# Side-chain substitutions in a minibinder against Bcer98_0913

The starting design was an 81-residue helical minibinder set against the UPF0738 protein Bcer98_0913 from Bacillus cytotoxicus. All structures and binding effects described here were computed, and none was measured.

Target sequence: MQNKIQVKSVKERENALIFCAENTEIEVKELTARNHVLVDSDHLSFLYILENESSFVYVSIPHTCWEAMREAMQQDKKMFVHVNDMEIELEQLKEELEYLIRNIEGNANYGEELVSAVEKVFL

Starting binder: SEEEKERIYQKAFAIYNEALPELREEYGLTEEEERELHFRFRALVDAVLNGFSAPPPDPSGENSLDKIMAKLEELLEALMQ

In silico complex, binder last:
């Protein structure tokens, strides 16, 4: 069982992009950003790590949100997840994604469907 | 299975804890660097167990943590076959 916060949509503000997530029973009050991003190739998603005292919680950002995310990155907007009445900044998300995208480009180890989706949106 | 995931998790951290004293001495890790290393290793193990992919350590960098993580990835890969 994964500790996952599932993003479902985005909301744009003048100076920020908000990833709007499903409500969860996960305790979100103590979560802090860990500036680390993983790839979930099976679900065509990026996972941003949040941490509390005892566990990781993954913010899942599916490919349906990536064009809005790309635009936010290009405009250097802050990016947040909204879950259970909390907004948590996903610190360094832009920088982590830029590094990750360079490693995904042309790299079949991530799976062809994921690589294709990343290249279509970001490259 | 959850039981096998827990067993693998325990084995991975046994390897980590066995290797850590030599790595600490070889690279001169500060307390902050060691805490960051622990986080990165935990994230790597979780990624492997859940089928996620982590970005590789930067091979061109002179960052001690990237070099250490490259060694730990090799050990973890051997554990997983």
């Amino acid at each position: 069982m994964q500790n996952k916060i599932q993003v479902k949509s985005v909301k744009e503000r003048e100076n920020a992009l908000i990833f709007c997530a499903e409500n969860t029973e996960i305790e979100v009050k103590e979560l802090t950003a860990r500036n680390h991003v993983l790839v979930d190739s099976d679900h065509l998603s990026f996972l941003y790590i949040l941490e509390n005292e005892s566990s990781f919680v993954y913010v899942s950002i599916p490919h349906t949100c990536w064009e809005a995310m790309r635009e936010a990155m290009q405009q250097d907007k802050k990016m947040f997840v909204h879950v259970n009445d909390m907004e948590i900044e996903l610190e360094q998300l832009k920088e982590e994604l830029e590094y990750l995208i360079r490693n995904i480009e042309g790299n079949a180890n991530y799976g062809e469907e994921l690589v294709s989706a990343v290249e279509k949106v970001f490259l | 299975s959850e039981e096998e995931k827990e067993r693998i998790y325990q084995k991975a951290f046994a390897i980590y804890n066995e290797a850590l004293p030599e790595l600490r001495e070889e690279y001169g890790l500060t307390e902050e660097e060691e805490r960051e290393l622990h986080f990165r290793f935990r994230a790597l193990v979780d990624a492997v167990l859940n089928g996620f992919s982590a970005p590789p350590p930067d091979p061109s960098g002179e960052n001690s943590l990237d070099k250490i993580m490259a060694k730990l990835e090799e050990l973890l890969e051997a554990l997983m076959q």

The binder sat on its second helix and the following loop. From the helix, F39 lay against target R34, H36, I49 and F56. Around it, binder E36 and R42 formed salt bridges with target R34 and E51 respectively, and binder D46 hydrogen-bonded to target Y58.

In the loop, F52 rested among target L38, D40, L47 and Y58, and binder S53 paired backbone to backbone with target V39. Binder P55 and P56 reached the target helix carrying Y99, L100 and N103. This design was the first template, the running best on which each mutant was built and against which it was judged.

## 1. F39V+E73N

With F39V+E73N, predicted binding was diminished, and the template stayed. Valine in helix 2 still reached target R34 and F56 but lost H36 and I49, and the neighbouring salt bridge to R34 disappeared. Binder position 73, in helix 3, made no steady contact before or after, so the missing ring was the likelier cause.

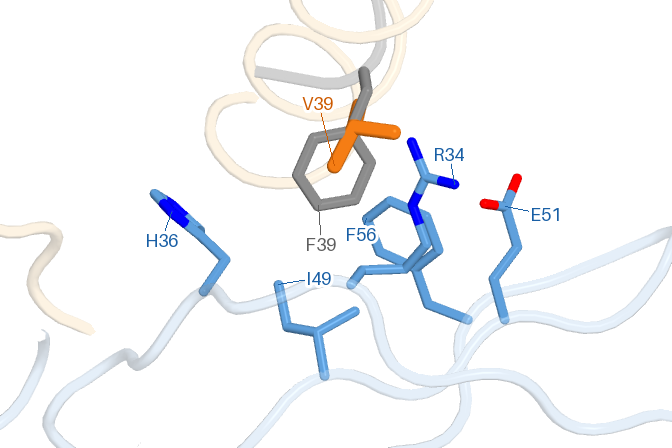
Binder F39V with target R34, H36, I49, E51 and F56, showing the old side chain in gray, the new in orange and target residues in blue. Throughout, dashed lines are the polar contacts of just the one model drawn; a bond that most other predictions lack is treated as absent in the text.

## 2. E36Y

The short version for E36Y was likely no change in binding. This helix 2 substitution gave up the salt bridge to target R34, and tyrosine found no lasting partner. Either the bridge was worth little or new loop contacts with target H36 and Y99 offset it. The template was retained.

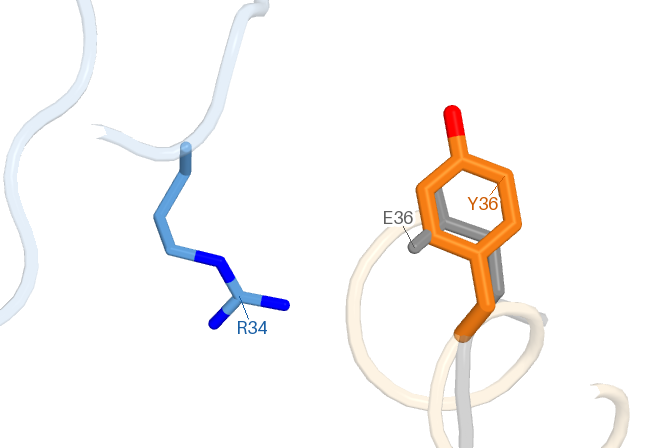
Binder E36Y beside target R34.

## 3. R42A+P57F

What R42A+P57F produced was weaker predicted binding, and it was set aside. Alanine in helix 2 still touched target F56 but could form neither the salt bridge to E51 nor the hydrogen bond to the S54 backbone. Binder loop position 57 went from grazing target Y99 to bonding with it through the backbone. Losing arginine's polar contacts plausibly did the damage, though neither substitution was tested alone.

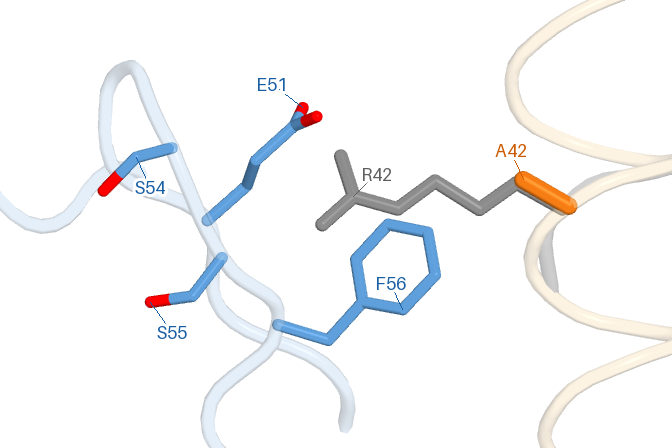
Binder R42A with target E51, S54, S55 and F56.

## 4. F52I+P56Y

F52I+P56Y seemed not to matter for predicted binding, so the template stood. Isoleucine kept target D40, L47 and Y58 while trading L38 for M1. Tyrosine lost proline's contacts with target Y99 and N103 and only brushed N109 and Y110. The pose shifted, and binder S53 gained a backbone hydrogen bond to target D40, which may have compensated.

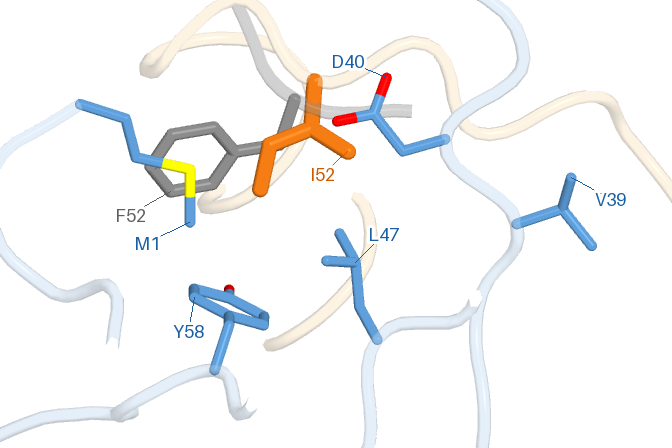
Binder F52I with target M1, V39, D40, L47 and Y58, the old binder overlaid on the new pose.

## 5. D46E

The D46E variant was a keeper, predicted to bind better, and became the template. Like aspartate, glutamate in helix 2 lay against target F56 and hydrogen-bonded to Y58. The only addition was elsewhere, between binder D58 and target Y99. The longer side chain may have eased the hydrogen-bond geometry, but the contacts did not clearly explain the gain.

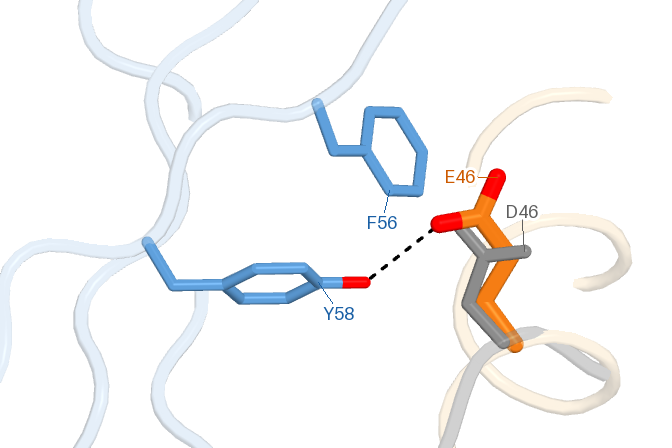
Binder D46E with target F56 and Y58.

## 6. F52E+P56E

Under F52E+P56E, the modelled interface became far weaker, and the mutant was discarded. In the template, F52 had touched target M1, L38, D40, L47 and Y58, while binder P56 held target Y99 and N103. The mutant could not be placed reliably. A carboxylate would probably be unwelcome among the target's leucines and beside its acidic D40, and removing proline may also have loosened the loop.

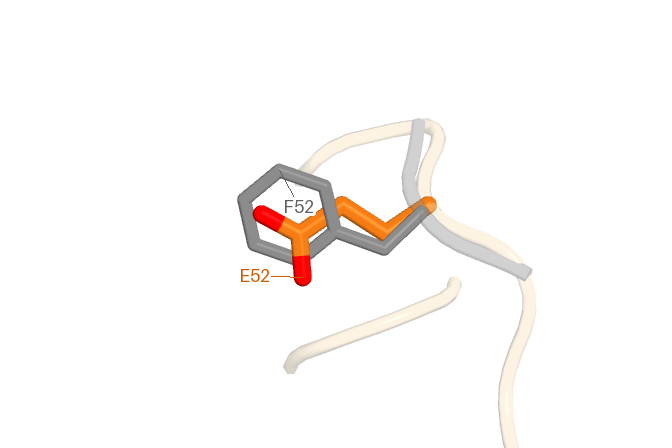
Binder F52E, the old binder overlaid on the new pose, with no target residue near enough to draw.

## 7. F52K+D58V

Here F52K+D58V was examined, and predicted binding was greatly diminished. No trustworthy pose emerged to show what replaced the ring's contacts or those of binder D58 with target Y99. Lysine might in principle pair with target D40, but burying its charge beside leucines was probably costly. The valine's share could not be separated, and the template was unchanged.

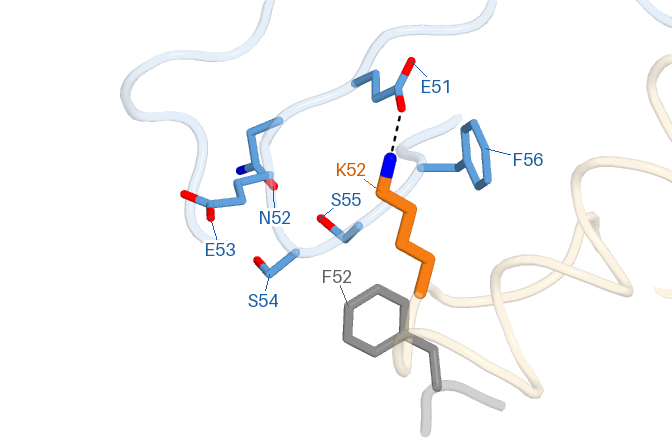
Binder F52K with target E51, N52, E53, S54, S55 and F56, the old binder overlaid on the new pose.

## 8. E36Y+F52W

In short, E36Y+F52W was predicted to bind slightly better, and both substitutions entered the template. Tryptophan no longer touched target M1, but it kept L38, D40, L47 and Y58 and added a hydrogen bond to D40, which phenylalanine's ring cannot donate. Binder Y36 again forfeited the salt bridge, while binder R40 met target H36. Since E36Y alone had been neutral on the earlier template, the indole probably supplied the small gain.

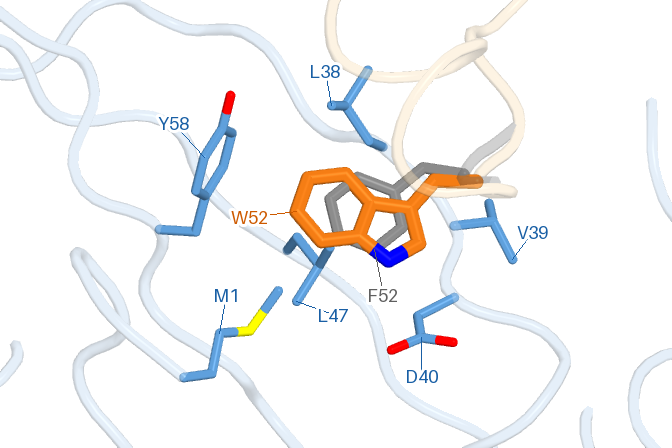
Binder F52W with target M1, L38, V39, D40, L47 and Y58.

## 9. A19L+F39V

A19L+F39V produced slightly weaker predicted binding and was not carried forward. Position 19, in binder helix 1, had no steady target contact with either side chain. Valine again lost target H36 and I49, and binder W52 lost its hydrogen bond. New bonds from binder R40 to target E96 and the N35 backbone may have softened the cost.

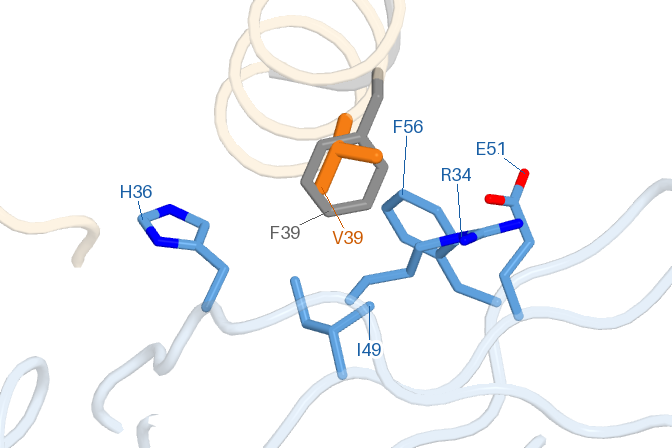
Binder F39V with target R34, H36, I49, E51 and F56.

## 10. K5R+D58N

K5R+D58N appeared to make no difference to computed binding, leaving the template in place. Neither lysine nor arginine engaged the target steadily from helix 1. In the loop, asparagine stopped leaning on target Y99 but preserved the backbone hydrogen bond to it, suggesting that aspartate's charge was dispensable.

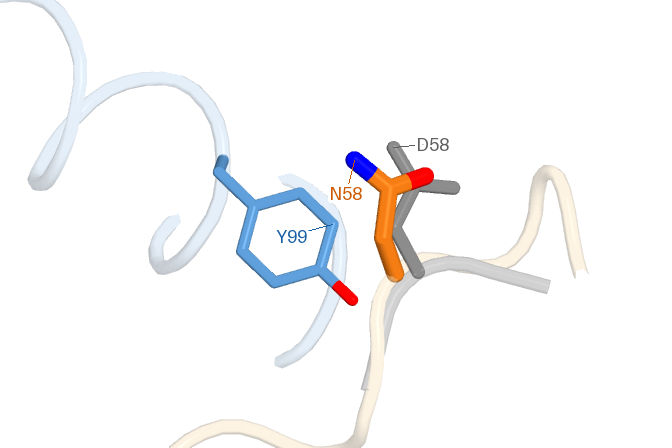
Binder D58N beside target Y99.

## 11. F39W+P55L

The F39W+P55L variant was one to drop, predicted to bind far worse. Tryptophan gained a hydrogen bond to target E51 but lost I49. Leucine kept target Y99 and L100 and exchanged H36 for N103, while neighbouring binder P56 lost its hold on target Y99 and N103. An oversized ring, a disturbed loop or both could have been responsible.

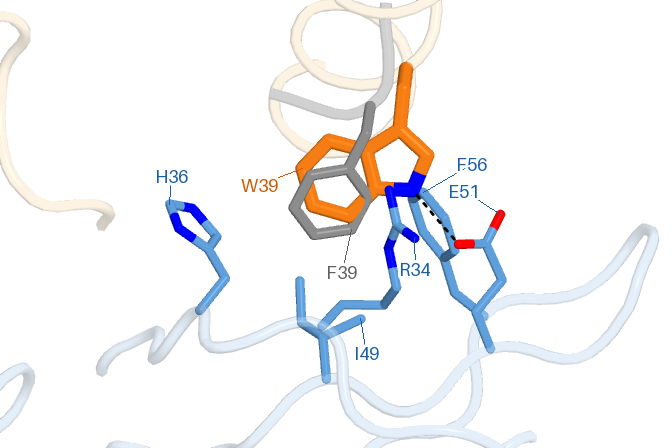
Binder F39W with target R34, H36, I49, E51 and F56.

## 12. P55R+D58N

Under P55R+D58N, the predicted interface became stronger, and this mutant became the template. Arginine kept proline's contacts with target H36 and Y99, gave up L100 and formed a salt bridge with E96. Binder N58 only skimmed target Y99, while binder P56 settled against that ring. D58N had been neutral alongside K5R, which pointed to arginine, whose long stem can pack while its tip pairs with an acid. P55R was never tested alone, however.

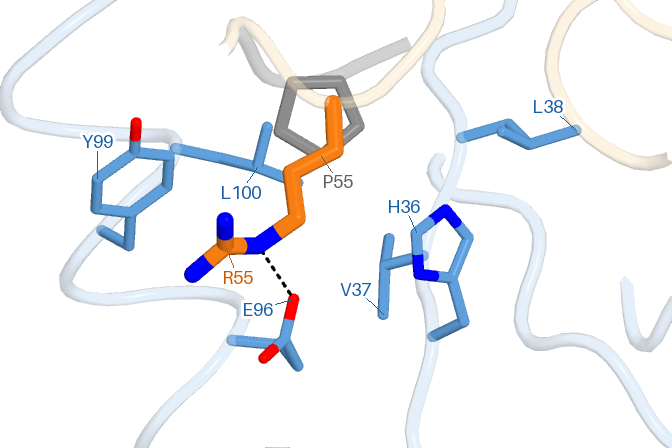
Binder P55R with target H36, V37, L38, E96, Y99 and L100.

## 13. W52R+P56I

When W52R+P56I was examined, predicted binding fell sharply, and the template was kept. The substitutions removed the indole from the patch around target L38 and L47, and the proline from beside target Y99 and N103. The resulting pose was too uncertain to read. The outcome fitted a dislike of charge at binder position 52, although every charged replacement there came with a second substitution.

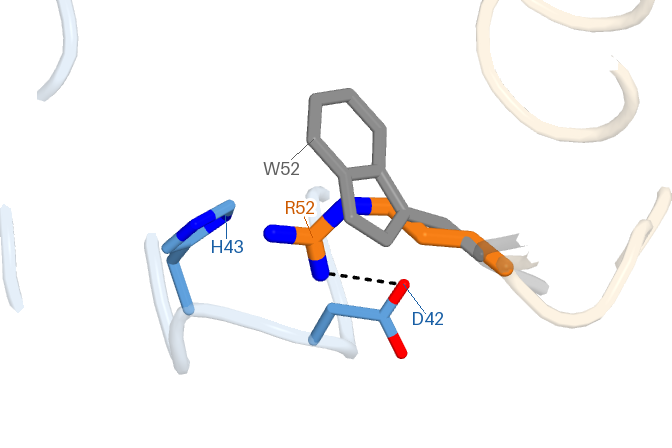
Binder W52R with target D42 and H43, the old binder overlaid on the new pose.

## 14. F39V

The short version for F39V alone was worse predicted binding, so it was rejected. Valine touched target R34 and H36 but no longer I49 or F56. Binder E46 also left target F56, and binder W52 lost its hydrogen bond. This isolated what the paired mutants had suggested, that valine was probably too short to span the surface covered by phenylalanine.

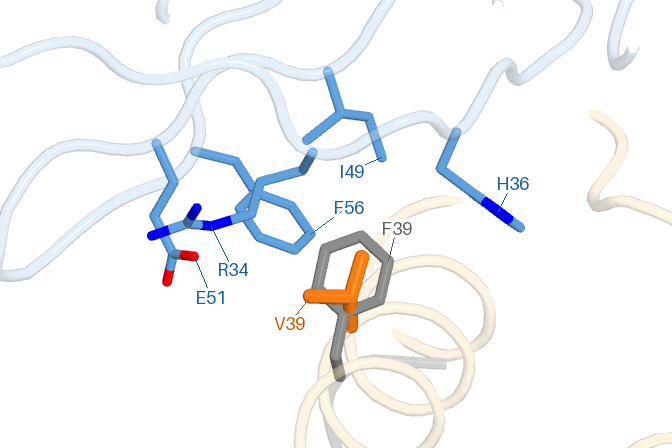
Binder F39V with target R34, H36, I49, E51 and F56.

## The final design and what the target wants

The best design was mutant 12, carrying E36Y+D46E+F52W+P55R+D58N. It was predicted to bind far better than the start, with a confidently modelled interface.

Final binder: SEEEKERIYQKAFAIYNEALPELREEYGLTEEEERYLHFRFRALVEAVLNGWSARPPNPSGENSLDKIMAKLEELLEALMQ

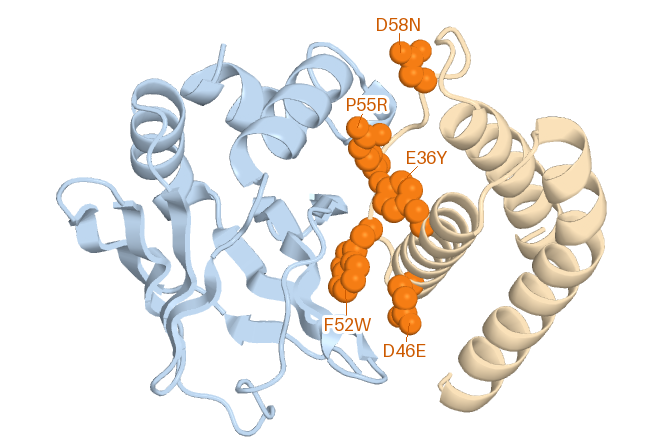
The final complex, with the target in pale blue, the binder in pale orange and side chains that differ from the start as orange spheres.

On binder helix 2, the predictions favored phenylalanine at 39 to span target R34, H36, I49 and F56, arginine at 42 to pair with target E51, and glutamate at 46 beside target F56. In the loop, they favored a hydrophobic side chain at 52, where isoleucine appeared tolerable and tryptophan, bonding to target D40, seemed slightly ahead of phenylalanine. They also favored arginine at 55 facing target E96, supported by backbone hydrogen bonds from binder S53 to target V39 and from binder P56 to target Y99. The acids at binder positions 36 and 58 appeared expendable.

The predictions argued most clearly against shrinking binder F39 to valine. On the evidence of paired substitutions, they also disfavored either charge at 52, alanine at 42, and tryptophan at 39 combined with leucine at 55.